# Reading a nanobody interface with a NUDIX protein, side chain by side chain

The target is a NUDIX domain-containing protein from Streptomyces.

Target sequence: MNTVAVGASAGALVTDEQGRVLLVKPTYKAGWNFPGGRIDVGENPSAACARELREELGLELAVGELMVHAWVLLPDGRAHVYYVFDAGVLAAVRCEAIVLPVDELSEHRFMKPDDIGPDVLPAPACGLWQATLKARTTRRPCYIEEIDLRGER

Starting nanobody, numbered sequentially along the chain: EVQLVESGGGTVQPGGSLRLSCEVSGTIGIFQANGWDRQAPGKQRELVATIKSNGKTAYADSVKGRFAISRDKDKNTVYLEMNNLKPEDTAVYYCDVTWYNPEKSENEISWGQGTQVTVSS

This is the structural model for those sequences.
Amino acid sequence: MNTVAVGASAGALVTDEQGRVLLVKPTYKAGWNFPGGRIDVGENPSAACARELREELGLELAVGELMVHAWVLLPDGRAHVYYVFDAGVLAAVRCEAIVLPVDELSEHRFMKPDDIGPDVLPAPACGLWQATLKARTTRRPCYIEEIDLRGER
Amino acid sequence: EVQLVESGGGTVQPGGSLRLSCEVSGTIGIFQANGWDRQAPGKQRELVATIKSNGKTAYADSVKGRFAISRDKDKNTVYLEMNNLKPEDTAVYYCDVTWYNPEKSENEISWGQGTQVTVSS
Repeated sequence: MNTVAVGASAGALVTDEQGRVLLVKPTYKAGWNFPGGRIDVGENPSAACARELREELGLELAVGELMVHAWVLLPDGRAHVYYVFDAGVLAAVRCEAIVLPVDELSEHRFMKPDDIGPDVLPAPACGLWQATLKARTTRRPCYIEEIDLRGER
Repeated sequence: EVQLVESGGGTVQPGGSLRLSCEVSGTIGIFQANGWDRQAPGKQRELVATIKSNGKTAYADSVKGRFAISRDKDKNTVYLEMNNLKPEDTAVYYCDVTWYNPEKSENEISWGQGTQVTVSS
């Protein structure tokens, strides 16, 4: 059988009451990312998103509507599917309650949407962010048929 | 297994006070935070108070000045002192613990089964 095998990850759009977007900074690479991570065996994407929010932020959050679904071709040619879910607006007390897994994430920050560019979110996350903005405006999820990273170092 | 046992709930008249307790056992990592959430009928669960391992506390605006969270680390017990209680404070109150599992490099959260607080005349 010549059938594609794909990895999958789920991330979350989390905002504060001022409309700023929660980003996290992994200790092991440059740049920021959405809170989230890989989907485990036996999980659906929204369940994985909720689990990652508990693990990465120490928060139990309701995971809402799908905003982005993207097919990504990684530099090595493997396919990876990304989901972005709306996880809602955090009350100030929840923002103050965030605790990070210190060995995995060094920092978190609420950033204004206008300040989020490729220098903040490396590919593919920057493309996911642009699709997230579009999904918010149109009130419809965005499907990205391909983000092609093959040959990038 | 991680277990959380809440106590101290009950029925009180408006303006009254209650003290909730939550004893935590069985965690196998680095303590990060304790918290108290509440859920009123037909409402979403909301975080009302948190205390971090460094002693910093935070409160929902609806309870600031009336509720106080504290922790006795020797007894591994977190408390919520609730003063000047109002009918809108009626809810099931859940304690939680967040701890860091260094083997998995991730936080884990455990919740209690909840204790009922009812504020009525």

All structures and binding effects described here are computed predictions, and none has been measured.

## CDR2 and the flanks of CDR3

Problem: In CDR2, the binder's Thr50 rests against the target's Ala97. What happens on changing threonine 50 to tryptophan?

Solution: The result is a large predicted loss, and the model can no longer place the binder reliably. The indole ring is probably too big for a space that suits threonine. The starting design remains the reference, the best design so far, on which each step builds.

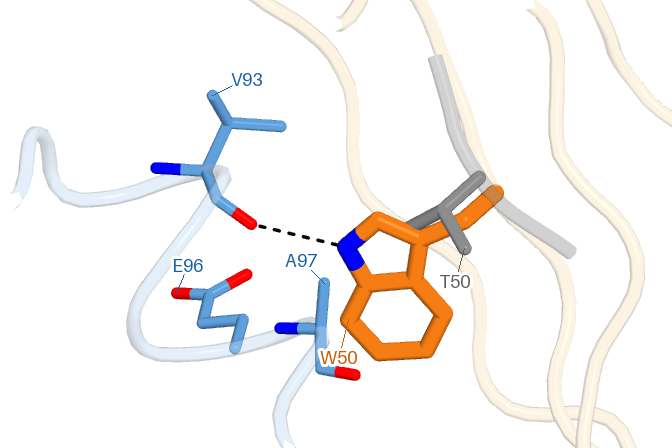
Threonine 50 to tryptophan near the target's Val93, Glu96 and Ala97, with the old side chain in gray, the new one in orange and target residues in blue. Throughout, dashed lines are the polar contacts of just the one model drawn; the text counts only contacts that most of the models share.

Problem: The binder's Pro102, in CDR3, makes no consistent contact with the target. How does proline 102 to lysine fare?

Solution: It is predicted to strengthen binding and joins the reference. Lys102 only grazes the target's Asp103, but a positive charge plausibly suits this acidic loop. Removing proline may also let CDR3 settle differently.

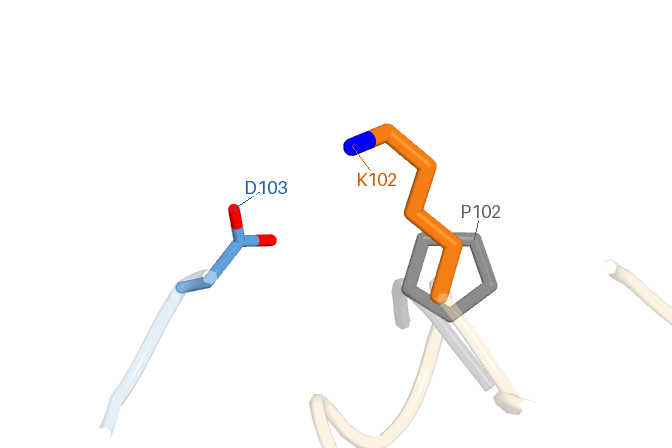
Proline 102 to lysine beside the target's Asp103.

Problem: Further along CDR3, Ile109 lies against the target's Arg54, Gly58 and Leu59, where a helix turns into a loop. What does isoleucine 109 to asparagine do?

Solution: Predicted affinity decreases sharply, with no dependable binding pose, so Ile109 stays. A polar amide is probably a poor replacement for the branched hydrocarbon covering this patch.

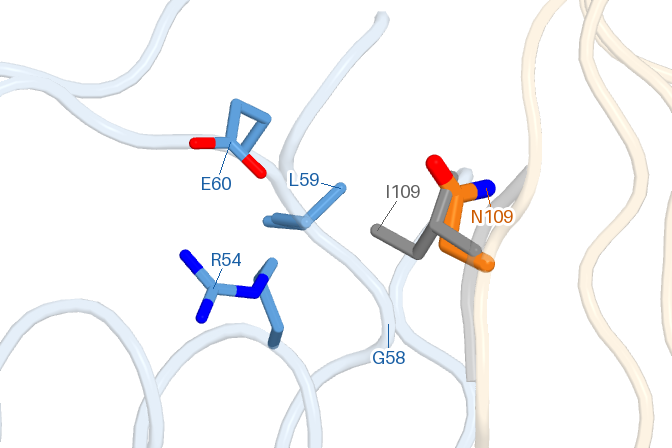
Isoleucine 109 to asparagine near the target's Arg54, Gly58, Leu59 and Glu60.

Problem: The binder's Thr98, early in CDR3, touches the target's Val99. What follows from threonine 98 to valine?

Solution: This is a predicted gain, and Val98 is carried forward. The contact with the target's Val99 persists. Valine keeps threonine's shape but swaps its hydroxyl for a methyl, which likely suits a nonpolar neighbor better.

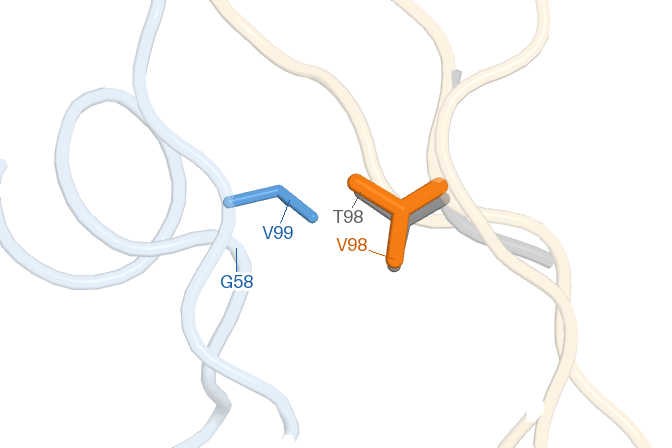
Threonine 98 to valine beside the target's Gly58 and Val99.

Problem: The binder's Ile109 still covers the target's Arg54, Gly58 and Leu59. What about isoleucine 109 to lysine?

Solution: The substitution is predicted to be strongly deleterious, leaving the binding pose uncertain, and is dropped. Lysine may bring its charge close to the target's Arg54, but the simpler reading, which also covers asparagine, is that this position needs a nonpolar side chain.

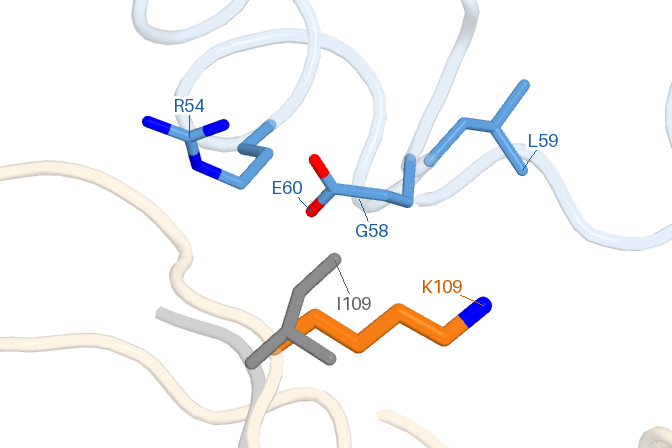
Isoleucine 109 to lysine, laid onto the earlier design's pose, near the target's Arg54, Gly58, Leu59 and Glu60.

Problem: Back in CDR2, the binder's Ala58 sits against Glu96 on a target helix. What is the effect of alanine 58 to asparagine?

Solution: It is predicted to destabilize the complex severely, and no convincing arrangement of the partners emerges. The helix may lie too close to admit much more than a methyl group. Alanine stays.

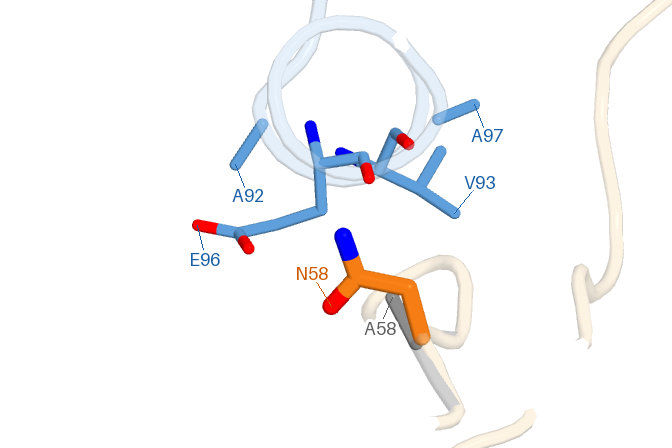
Alanine 58 to asparagine, laid onto the earlier design's pose, near the target's Ala92, Val93, Glu96 and Ala97.

## CDR3 between the target's Glu55 and Glu104

Problem: The binder's Asn107 leans on the target's Glu55 and shares a backbone-to-backbone hydrogen bond with it. It also hydrogen bonds to the backbones of the target's Glu55 and Val99. What comes of asparagine 107 to leucine?

Solution: Predicted affinity increases, and Leu107 enters the reference. The backbone-to-backbone bond survives, while the side chain now nestles among the target's Glu55, Leu57, Gly58, Val99, Leu100 and Pro101. Elsewhere, the binder's Trp111 gains contact with the target's Glu60, and the binder's Val98 eases away from the target's Val99. Filling this largely nonpolar pocket appears to be worth more than the amide's hydrogen bonds.

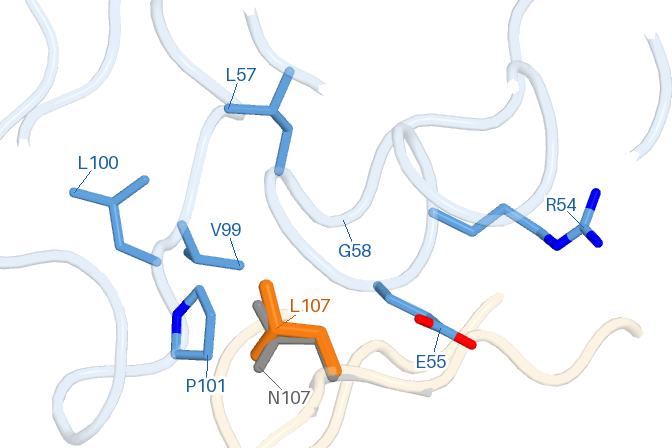
Asparagine 107 to leucine among the target's Arg54, Glu55, Leu57, Gly58, Val99, Leu100 and Pro101.

Problem: The binder's Leu107 now spans the pocket between the target's Glu55 and Pro101. How does leucine 107 to serine compare?

Solution: It brings a large predicted loss, so leucine is kept. Ser107 retains only the backbone bond to the target's Glu55. The binder's Gln32 gains a hydrogen bond to the target's Leu100 backbone, and its Val98 returns to the target's Val99, but these apparently cannot make up for an empty pocket.

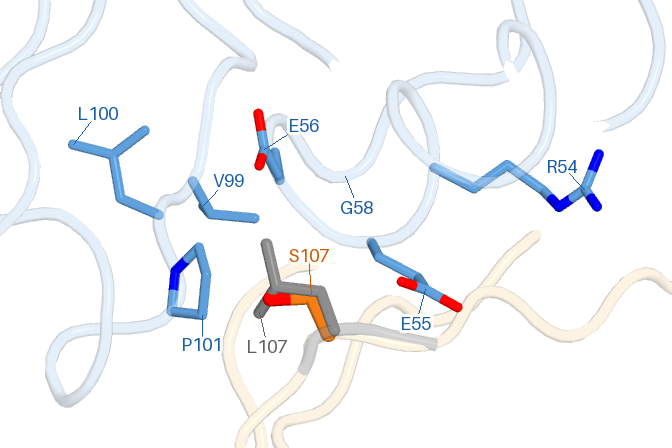
Leucine 107 to serine, with the target's Glu55, Val99, Leu100 and Pro101 among the residues drawn.

Problem: In the same loop, the binder's Ser105 touches the target's Glu104. What does serine 105 to aspartate do?

Solution: It is predicted to weaken binding greatly, and the model finds no pose it trusts. A carboxylate next to the target's Asp103 and Glu104 would probably be repelled. Ser105 is retained.

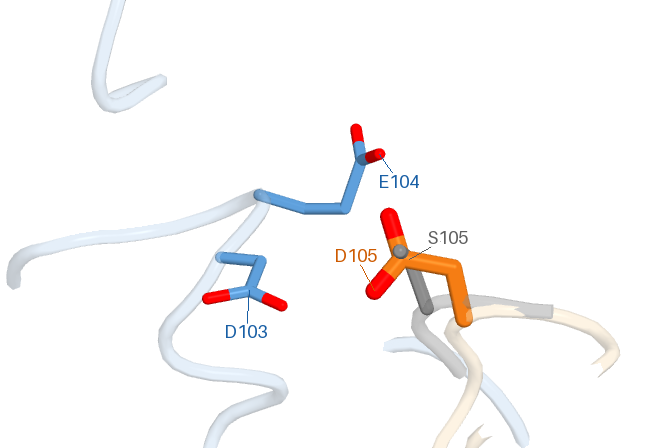
Serine 105 to aspartate, laid onto the earlier design's pose, beside the target's Asp103 and Glu104.

Problem: The binder's Val98 now only brushes the target's Gly58 and Val99. What happens with valine 98 to isoleucine?

Solution: The substitution is predicted to be neutral, and the reference keeps valine. Ile98 sits more firmly against both target residues, but the binder's Ile109 loses contact with the target's Leu59. One contact may simply be traded for another.

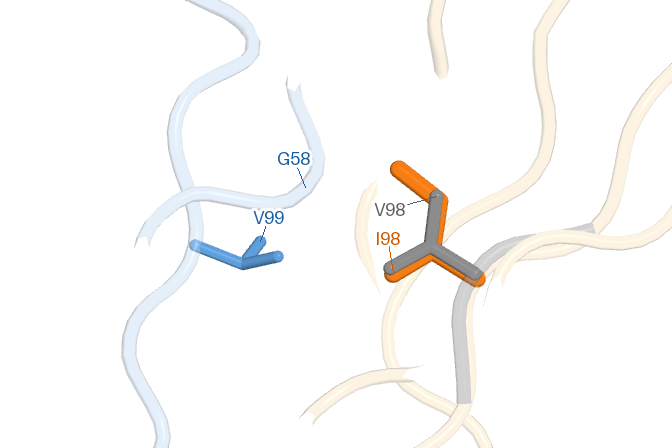
Valine 98 to isoleucine beside the target's Gly58 and Val99.

Problem: The binder's Leu107 contacts the target's Leu57, Val99, Leu100 and Pro101, along with Glu55 and Gly58. What is the outcome of leucine 107 to phenylalanine?

Solution: Predicted affinity decreases steeply, no reliable pose remains, and the substitution is discarded. Being hydrophobic seems insufficient here, since the rigid ring probably exceeds the room available.

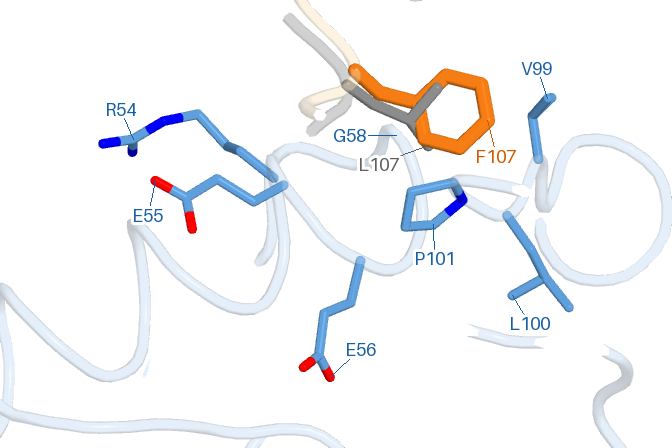
Leucine 107 to phenylalanine, with the target's Glu55, Gly58, Val99 and Pro101 among the residues drawn.

Problem: With the binder's Leu107 still in that pocket and bonded to the target's Glu55 backbone, how does leucine 107 to threonine fare?

Solution: It is predicted to be highly deleterious, and leucine stays. Thr107 touches only the target's Glu55, hydrogen bonding to its backbone, and the backbone-to-backbone bond is gone. The binder's Lys52 also stops packing against the target's Val99, as does its Tyr100 against the target's Pro101 and Asp103. A short side chain that branches early likely fails to reach into the pocket and unsettles the surrounding contacts.

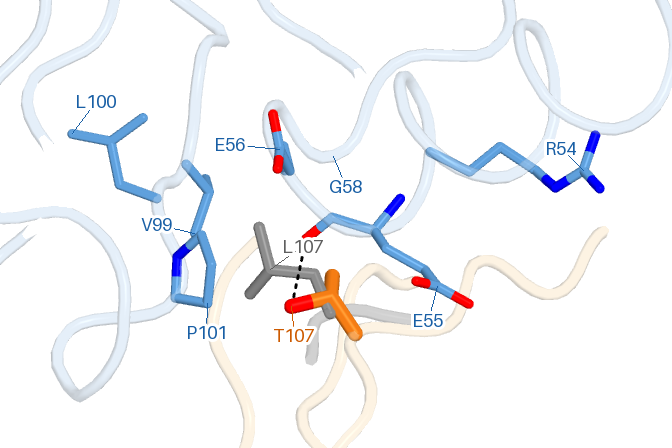
Leucine 107 to threonine, with the target's Glu55, Val99, Leu100 and Pro101 among the residues drawn.

## The target's backbone around Ala97 and Val99

Problem: In CDR2, the binder's Lys52 hydrogen bonds to the backbones of the target's Glu96 and Ile98 and lies across Ala97 and Val99. What follows from lysine 52 to glycine?

Solution: A large predicted loss follows, so Lys52 is kept. Gly52 has no lasting contact with the target. Lysine probably does two jobs, with its amine satisfying carbonyls at the end of a helix and its hydrocarbon stem covering nonpolar side chains.

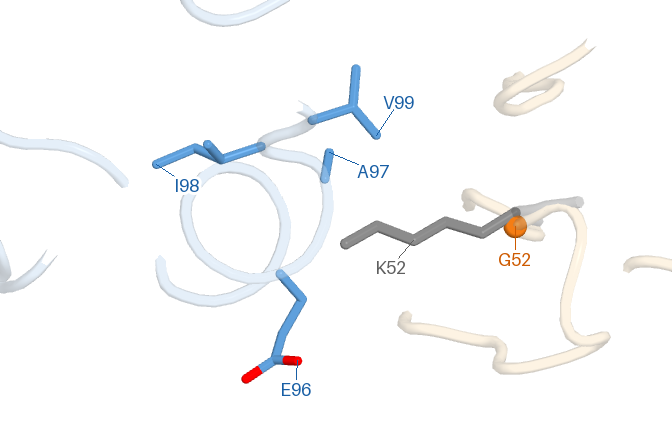
Lysine 52 to glycine beside the target's Glu96, Ala97, Ile98 and Val99.

Problem: The binder's Ala33, in CDR1, has no regular partner on the target. What is the effect of alanine 33 to arginine?

Solution: It is predicted to stabilize the complex, and Arg33 becomes part of the reference. It hydrogen bonds to the backbones of the target's Gly58 and Ala97 and rests on Ala97. The binder's Lys56 also forms a salt bridge with the target's Glu96, while its Thr50 and Trp111 lose touch with the target's Ala97 and Glu60, respectively. The likely benefit is a long hydrogen bond donor that bridges two stretches of target backbone.

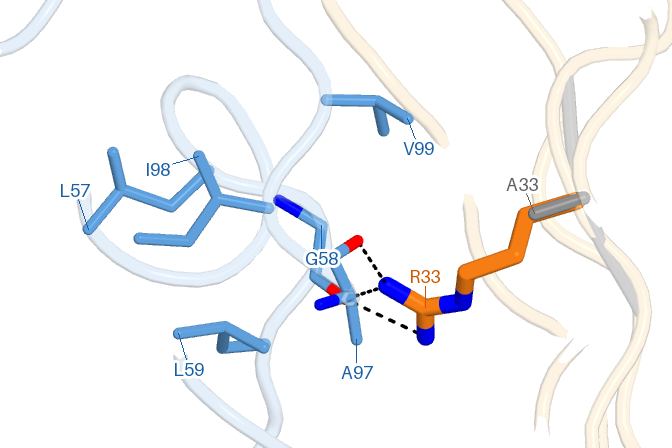
Alanine 33 to arginine, with the target's Gly58, Ala97 and Val99 among the residues drawn.

Problem: With Arg33 in place, the binder's Leu107 still fills the pocket beside the target's Val99. What does the reversion, leucine 107 to asparagine, do?

Solution: It is predicted to weaken binding, so Leu107 remains. Asparagine recovers its hydrogen bonds to the target's Glu55 and Val99 backbones but packs only against Glu55. Those bonds may explain why the predicted loss is milder than with serine or threonine, although those were tried before Arg33 arrived.

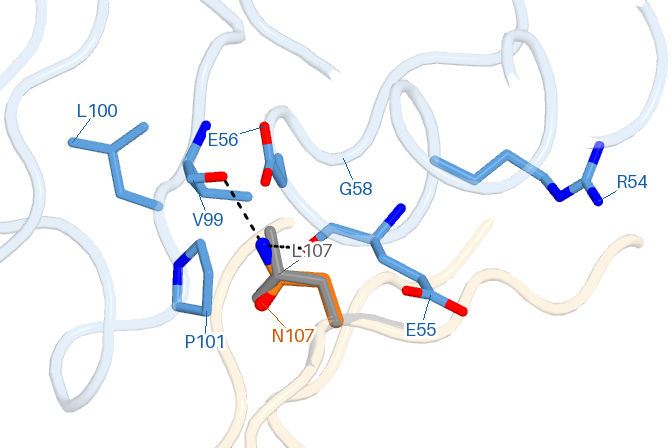
Leucine 107 to asparagine, with the target's Glu55, Gly58, Val99 and Pro101 among the residues drawn.

Problem: The binder's Arg33 links the backbones of the target's Gly58 and Ala97. What comes of arginine 33 to phenylalanine?

Solution: This is predicted to destabilize the complex badly, leaving no credible pose, and arginine is retained. The ring cannot donate hydrogen bonds. Because alanine lacked them too and still allowed a pose, ill-fitting bulk against polar backbone probably adds to the damage.

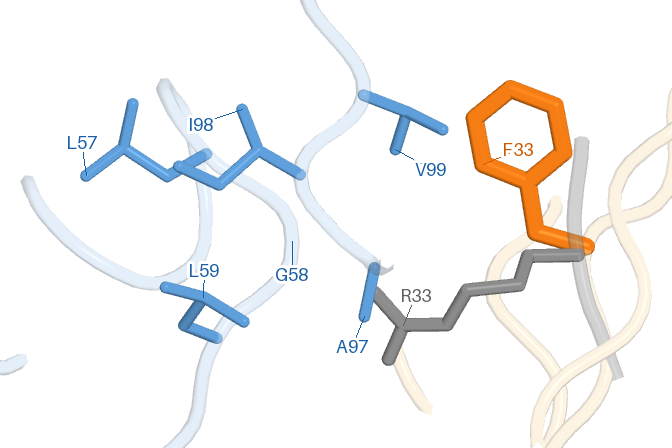
Arginine 33 to phenylalanine, laid onto the earlier design's pose, with the target's Gly58 and Ala97 among the residues drawn.

## What this target wants from a binder

The best design combines alanine 33 to arginine, threonine 98 to valine, proline 102 to lysine and asparagine 107 to leucine. It shows a large predicted gain over the start, with a confidently modelled interface.

Final nanobody: EVQLVESGGGTVQPGGSLRLSCEVSGTIGIFQRNGWDRQAPGKQRELVATIKSNGKTAYADSVKGRFAISRDKDKNTVYLEMNNLKPEDTAVYYCDVVWYNKEKSELEISWGQGTQVTVSS

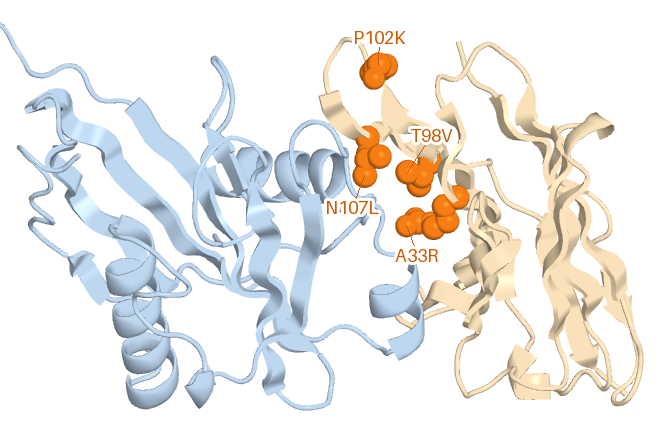
The whole final complex, with the target in pale blue, the binder in pale orange and the side chains that differ from the start as orange spheres.

The predictions favor a well-fitted nonpolar anchor in CDR3. Leucine at binder position 107 suits the pocket lined by the target's Leu57, Val99, Leu100 and Pro101 better than the polar or aromatic alternatives tried. Nearby, they favor isoleucine at binder position 109, which rests on the target's Arg54 in the final model, and valine or isoleucine at binder position 98.

Around that anchor, they favor long, positively charged side chains. The binder's Arg33 and Lys52 hydrogen bond to exposed target backbone at Gly58 and from Glu96 to Ile98. In the final model, the binder's Lys56 and Lys102 form salt bridges with the target's Glu96 and Asp103, respectively.

They argue against large rings at binder positions 33, 50 and 107, asparagine in place of the small Ala58, polar or charged residues at 109, removal of the Lys52 side chain, and a negative charge at 105, facing the target's acidic loop.